# Side-chain recognition between a minibinder and a tick papain-family protein

Target, a peptidase C1A papain C-terminal domain-containing protein from Rhipicephalinae: MLMAGFAALDQEYTEEQWEYFKLTYAVLVSDTLQQNTGAVESQHFIRTGQLVDLSEQNLIDCSQDFGNLGCEGGRADQAFEYIIQNKGVDLEELYPYAFKTMPCAFDKGAVGATLSGFHIVPQMSEEQLQIAVATVGPVAVVIDAAHDDFFQYHQGIYNNPFCSASDVNYGLLVVGYGTANGIDYWICKNSMGPDWGEHGYIRMARNKQNQCGIATSATYPEI

Starting design, a 64-residue minibinder: MKITQDKDGDVIVKTENESPEEVLFGVFDFLMKNYPFEEGKKYLLQAAFLLRFYSPNVILRFRK

Here is the predicted structure of the unmutated complex.
């Protein structure tokens, strides 16, 4: 049903409508994987000066043996381990979203990046997360985003004292940190497009007892 | 799956055993056929976020 419906959709919808569906589909199936690829893309750019767009579908289809759940999400360390063992991850352009889990179709000729390792930030340590962001670059994290005020976030520093520091469920990419009016914050890239939050980013309370689990499951790749 | 709009303008989706992907596609189809694109985008983004956290066999409410 879904395969047949998608073929009909290409004929019934404008390109703008279809591209927006793809954006929201990516939010549904691969927010954590987008942060994993975002971390790899960032380190690749730091190393080579070339920004690549890496395939989340490659990870969805091919990393299930490493504990990832296909379209239902995955952990950054498991995705990084796949890329290391597989000796690469394909470019998005050459391995695009298929809108469901498919048989692995990895193509060595389509590789956009490789990894030599990854690092796990000491669990629940915002101090060590800050050091990693400052000295390495963007860090993939998983937070507790299962709250209406997270989705409705518009601007400012997100502060939800009812967030769980342990029951994390949503991937973000920590790209920086700062302080405003005496309030420490993390700068996090979300996967909901540039119209969400602060141009696709959220500032989250920092040094507030690991609020939302920001430092609970933080990892970064090594090129 | 059944999709309706209530008197306050909220989109109500009653799911059964559909996968989250099937629900998202159904909502997309409904919104693109019944709403201006810019308005439908807001509902569709809501649906994708909520489906990340909700199981099948529920009633989802998407607020305008």
């Amino acid at each position: 049903m879904l395969m047949a419906g998608f073929a009909a959709l290409d004929q019934e919808y404008t390109e703008e409508q279809w591209e927006y569906f793809k954006l929201t589909y990516a939010v549904l199936v691969s927010d954590t994987l987008q942060q994993n690829t975002g971390a790899v893309e960032s380190q690749h750019f730091i190393r080579t000066g070339q920004l690549v767009d890496l395939s989340e579908q490659n990870l969805i289809d091919c990393s299930q043996d490493f504990g990832n759940l296909g379209c239902e999400g995955g952990r950054a360390d498991q995705a990084f381990e796949y890329i290391i063992q597989n000796k690469g991850v394909d470019l998005e352009e050459l391995y695009p979203y298929a809108f469901k889990t498919m048989p692995c179709a990895f193509d060595k000729g389509a590789v956009g990046a490789t990894l030599s390792g990854f690092h796990i930030v000491p669990q629940m340590s915002e101090e060590q997360l800050q050091i990693a962001v400052a000295t390495v670059g963007p860090v993939a994290v998983v937070i507790d985003a299962a709250h209406d005020d997270f989705f409705q976030y518009h601007q400012g520093i997100y502060n939800n004292p009812f967030c769980s520091a342990s029951d994390v469920n949503y991937g973000l990419l920590v790209v920086g940190y700062g302080t405003a009016n005496g309030i420490d914050y993390w700068i996090c890239k979300n996967s909901m497009g540039p119209d969400w939050g602060e141009h696709g980013y959220i500032r989250m309370a920092r040094n507030k007892q690991n609020q939302c689990g920001i430092a609970t499951s933080a990892t970064y790749p090594e090129i | 799956m059944k999709i309706t709009q209530d008197k306050d303008g909220d989109v109500i989706v009653k799911t059964e055993n559909e996968s989250p992907e099937e629900v998202l596609f159904g909502v997309f189809d409904f919104l693109m056929k019944n709403y201006p694109f810019e308005e439908g985008k807001k509902y569709l983004l809501q649906a994708a976020f909520l489906l990340r956290f909700y199981s099948p066999n529920v009633i989802l409410r998407f607020r305008k």

The site has two main parts. A helical stretch of the target presents Y13, W18, Y20, F21, T24, Y25 and L28, a largely aromatic surface met by both binder helices. Beside it, target F150, F151, Y170 and M192 form a hydrophobic patch that receives helix 2. All structures and binding changes described here are computational predictions, unconfirmed by measurement.

Each trial makes substitutions in the incumbent, the best binder so far.

## 1. F37->A and K41->E

With F37->A and K41->E, predicted affinity is far lower than for the starting design. In helix 2, F37 lies against target E16, Q17 and Y20, while K41 touches Y20 and forms a backbone hydrogen bond with it. The variant cannot be placed reliably. Losing the ring and adding negative charge near an acidic surface are both plausible costs.

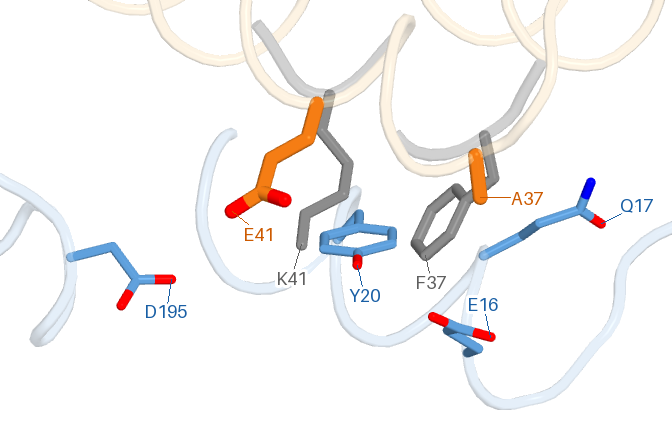
F37->A and K41->E, with old side chains gray, new ones orange, and target E16, Q17, Y20 and D195 blue. Here and below, any dashes link polar atoms that lie close in one sampled model; the text follows the consensus of the predictions, so the two can differ.

## 2. L24->T and L45->F

The pair L24->T and L45->F ranks far lower. Binder L24, in helix 1, nestles among target F21, Y25 and L28, and L45, in helix 2, meets target M192. No dependable complex emerges. Threonine offers less nonpolar surface and phenylalanine demands more room, but their effects cannot be separated.

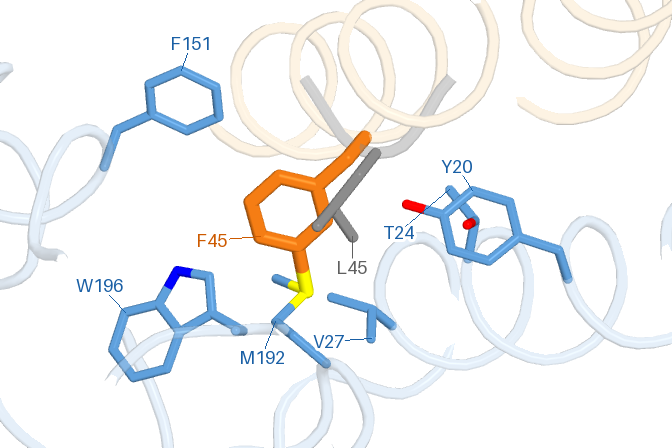
L45->F beside target Y20, T24, F151 and M192.

## 3. L45->E

L45->E alone sharply decreases predicted affinity. The leucine against target M192 gives way to a carboxylate, and the binding geometry becomes uncertain. With these neighbouring binder residues, the charge may shed water without adequate compensation.

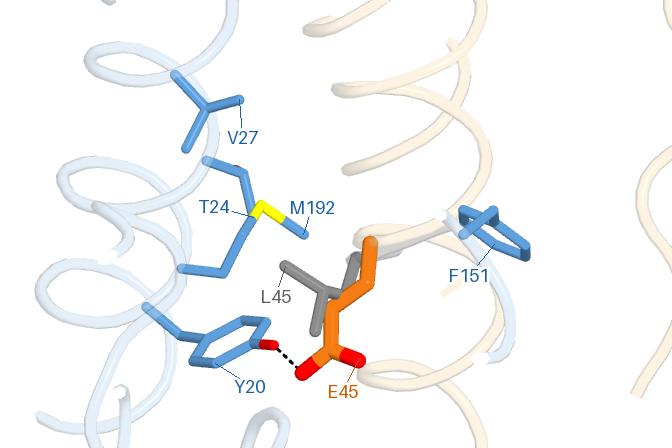
L45->E beside target Y20, T24, F151 and M192.

## 4. K33->L, F37->L and F49->M

Combining K33->L, F37->L and F49->M lowers predicted affinity. The substitutions remove the lysine that pairs with target E12, the ring beside target Y20, and the ring within the target's F151 patch. The new contacts cannot be modelled with confidence, and any of these changes could be responsible.

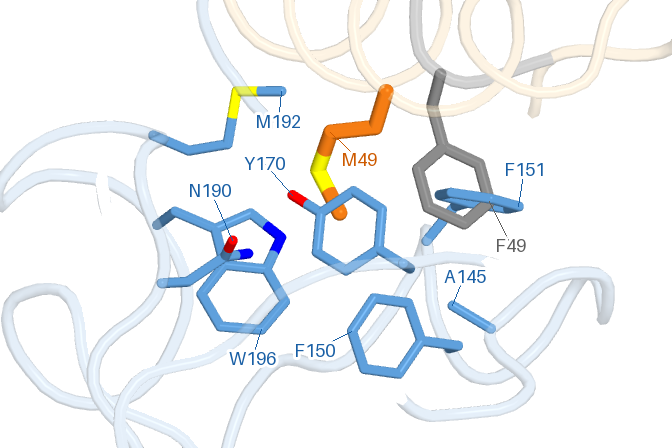
F49->M among target F150, F151, Y170 and M192.

## 5. E21->V

E21->V increases predicted affinity and is carried into a new incumbent. In helix 1, the glutamate touches target Y25 and V29; valine keeps only Y25. Binder L24 gains target T24, while binder F49 loses target F150 and Y170. The benefit probably comes from setting a compact nonpolar group, rather than a charge, against the tyrosine ring.

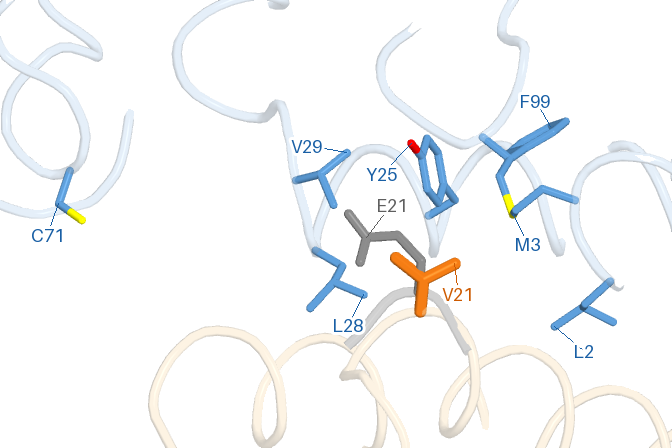
E21->V near target L2, Y25, L28 and V29.

## 6. L45->E and Q46->F

Predicted affinity falls steeply with L45->E and Q46->F. In the incumbent, L45 touches target T24, F151 and M192, and its neighbour Q46 also meets F151. The variant has no reliable placement. Since L45->E suffices for a large loss in trial 3, this result says little about the phenylalanine.

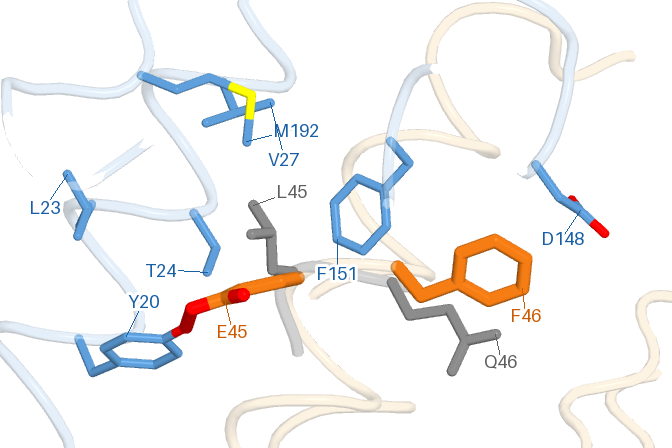
L45->E and Q46->F near target T24, F151 and M192.

## 7. F25->Y, F28->Y and M32->Q

A design bearing F25->Y, F28->Y and M32->Q ranks far lower. The original residues form a nonpolar stripe along helix 1, covering target residues that include L9, Y13, W18 and F21. Each replacement adds polarity, which may be costly to bury, although no trustworthy structure is available to show this.

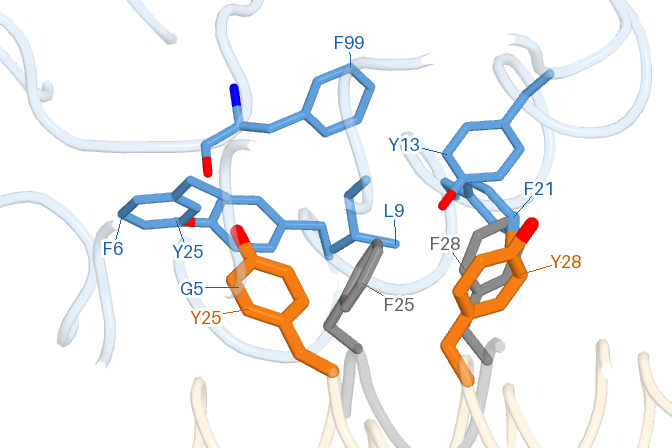
F25->Y and F28->Y near target F6, L9, Y13 and F21.

## 8. V21->E and I59->V

After V21->E and I59->V, predicted affinity is much lower. The restored glutamate again touches target Y25 and V29, and binder F49 regains target F150. Position 59, in strand 3, makes no persistent target contact with either side chain. Reversing trial 5 probably explains part of the loss; the smaller valine might also disturb the binder's own packing.

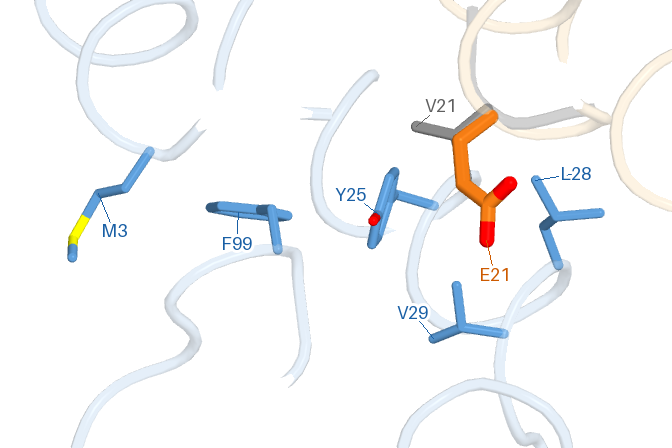
V21->E near target Y25, L28 and V29.

## 9. L44->M and A48->L

Together, L44->M and A48->L greatly decrease predicted affinity. In helix 2, methionine retains the contacts with target Y20 and T24, while L48 reaches beyond target T24 and V27 to L28 and M192. However, binder P20, L45 and F49 lose target L28, T24 and M192, respectively. The larger residue at 48 may wedge the surfaces apart, though it is not tested alone.

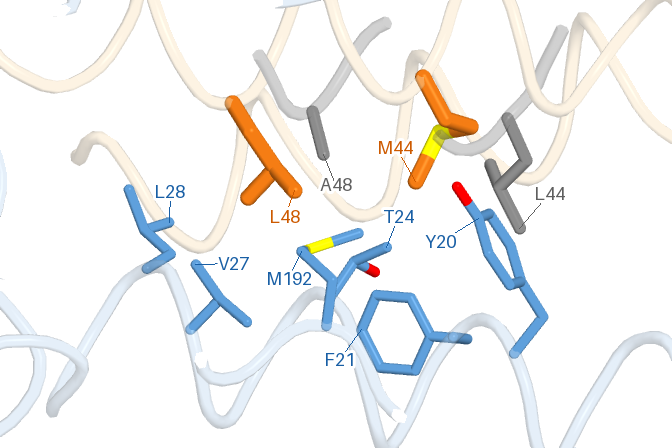
L44->M and A48->L facing target Y20, T24, V27, L28 and M192.

## 10. F25->L and F28->Y

The variant with F25->L and F28->Y ranks far lower. Binder L25 keeps target F6, L9 and F21 but no longer reaches L2, Y13 or W18. Binder Y28 gains target L9 and a hydrogen bond to the Q17 backbone, yet also loses W18. The new bond apparently fails to repay the lost aromatic packing.

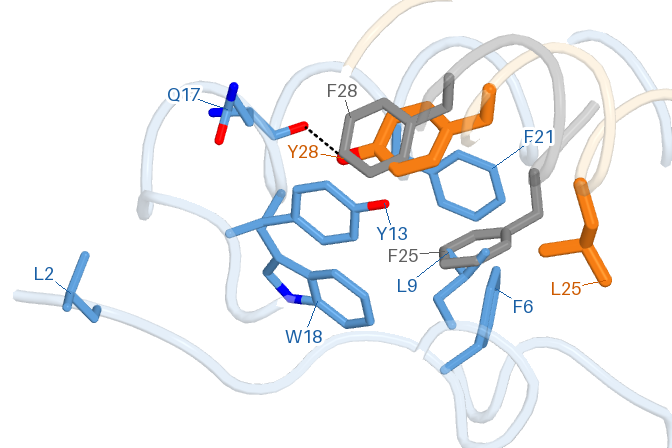
F25->L and F28->Y among target L9, Y13, Q17, W18 and F21.

## 11. L45->E, F49->M and L50->R

With L45->E, F49->M and L50->R, predicted affinity is higher, and all three enter the incumbent. Binder E45 hydrogen-bonds to target Y20, which loses its backbone bond with binder K41, and lies against target M192 and W196. M49 keeps target F151 and M192 and adds F150, Y170 and W196. R50 reaches target F151, whereas the leucine had no lasting contact.

The contrast with trials 3 and 6 suggests that context matters. Flexible methionine may settle into the patch in a way that lets the glutamate find a polar partner, but no single substitution can be credited.

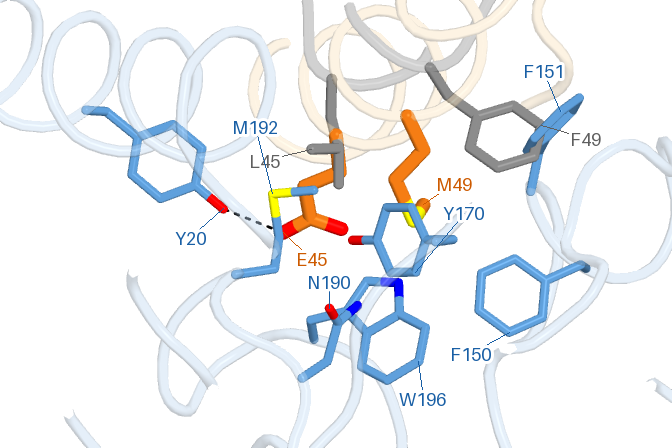
L45->E and F49->M among target Y20, F151, Y170, M192 and W196.

## 12. F25->Y, F37->Y and F53->S

F25->Y, F37->Y and F53->S bring a large decrease in predicted affinity. Hydroxyls are added to the rings facing target F21 and Y20, and serine removes the helix 2 ring that covers target A145, A146, F151 and N169. The resulting complex is uncertain, so buried polarity and lost surface remain only possible causes.

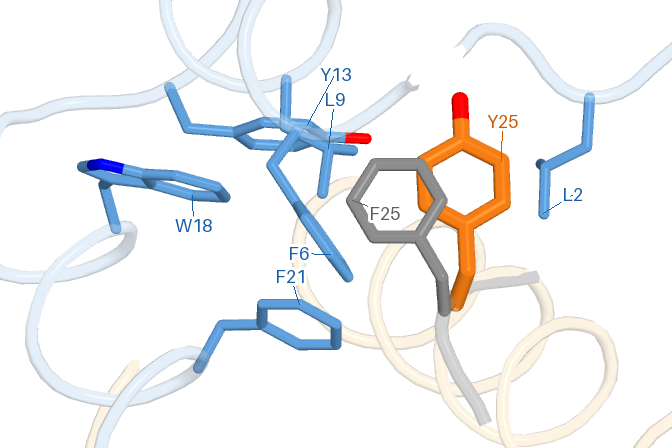
F25->Y beside target L9, Y13, W18 and F21.

## 13. G40->A, M49->F and R50->I

The combination G40->A, M49->F and R50->I ranks far lower. Binder G40 has no stable target contact, whereas M49 and R50 both engage the target's F151 patch. No credible arrangement is found for the variant. As in trials 3 and 6, binder E45 is paired with F49, which supports, without proving, a dependence between these positions.

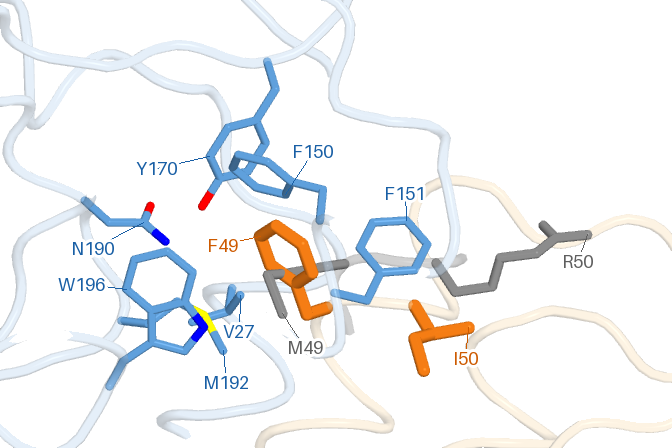
M49->F and R50->I near target F150, F151, Y170 and W196.

## 14. Q46->F and F62->L

Predicted affinity increases with Q46->F and F62->L, and the incumbent takes both. Where glutamine only grazes target F151 and Q152, phenylalanine rests against them. Position 62, in strand 3, has no persistent target contact before or after. Binder F25 also gains target L2, and binder K64 forms a backbone hydrogen bond with target Q152. Aromatic packing at 46 is the more direct explanation, though L62 could contribute through the fold.

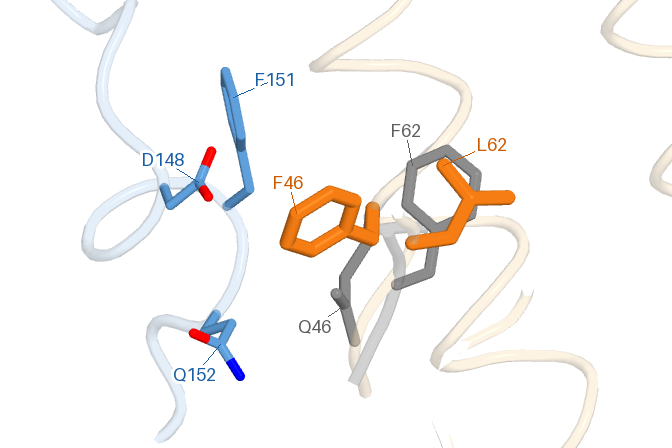
Q46->F and F62->L with target D148, F151 and Q152.

## 15. F37->L and A48->L

F37->L with A48->L gives far lower predicted affinity. Binder F37 spans target E16, Q17 and Y20, and A48 sits against target T24; where their replacements lie is unresolved. The result echoes trials 4 and 9, consistent with a need for a ring at 37, little bulk at 48, or both.

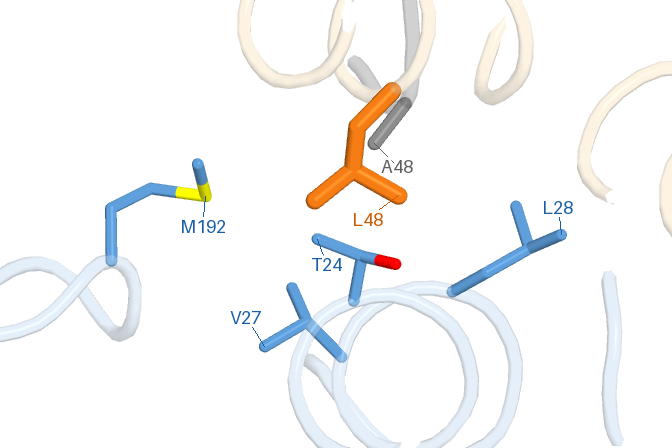
A48->L facing target T24, V27, L28 and M192.

## 16. L24->Y and R63->Q

Given L24->Y and R63->Q, the design ranks much lower. Tyrosine keeps the leucine's partners and adds a hydrogen bond to target T24, but binder P20 loses target L28, and binder F25 loses target L2 and W18. In the binder's terminal loop, Q63 still touches target Q152 but gives up the salt bridge to D148. Either a displaced helix 1 or the missing charge pair could account for the loss.

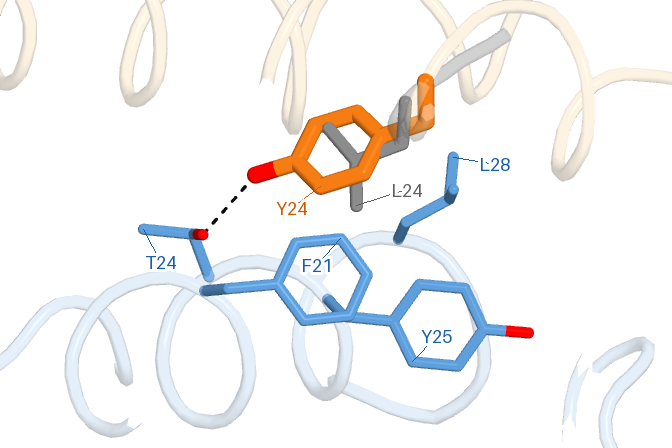
L24->Y among target F21, T24, Y25 and L28.

## 17. L24->Y, E45->L and L51->I

Predicted affinity decreases greatly with L24->Y, E45->L and L51->I. Binder Y24 again bonds to target T24, and I51 makes fuller contact with target L28. L45 keeps the glutamate's neighbours and adds target D195, but cannot hydrogen-bond to Y20. Binder P20 loses target L28, and both F25 and F28 lose target W18. The recurring losses along helix 1 suggest that tyrosine is too bulky at 24.

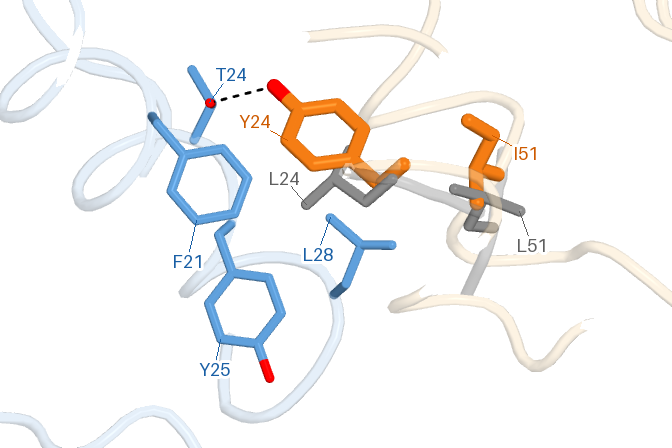
L24->Y and L51->I near target F21, T24, Y25 and L28.

## The final design and what the target favors

The best design comes from trial 14 and ranks far higher than the start, with a confidently modelled interface. It carries E21->V, L45->E, Q46->F, F49->M, L50->R and F62->L.

Final sequence: MKITQDKDGDVIVKTENESPVEVLFGVFDFLMKNYPFEEGKKYLEFAAMRLRFYSPNVILRLRK

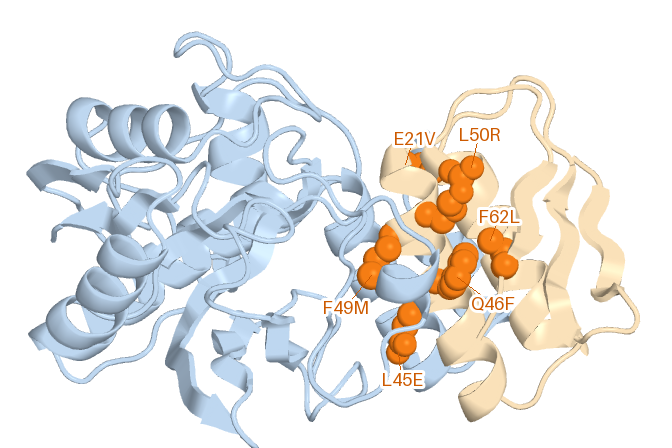
The final complex, with the target pale blue, the binder pale orange and the substituted side chains as orange spheres.

On binder helix 1, the predictions favor a nonpolar face: valine at 21 against target Y25, leucine at 24, and phenylalanines at 25 and 28 over target Y13, W18 and F21, followed by methionine at 32.

On helix 2, they favor phenylalanines at 37 and 53, a small residue at 48 opposite target T24, and F46, M49 and R50 around target F151. Glutamate at 45, bonded to target Y20, is favored only in company with binder M49 and R50. Binder K41, R52 and R63 supply positive partners for target D195, D31 and D148, respectively.

Most of these preferences are inferred from grouped substitutions. With that caution, the predictions argue against added polarity on the nonpolar face of helix 1, removal of the rings at 25, 37 or 53, and extra bulk at 24 or 48, where new local contacts come with losses elsewhere in the interface.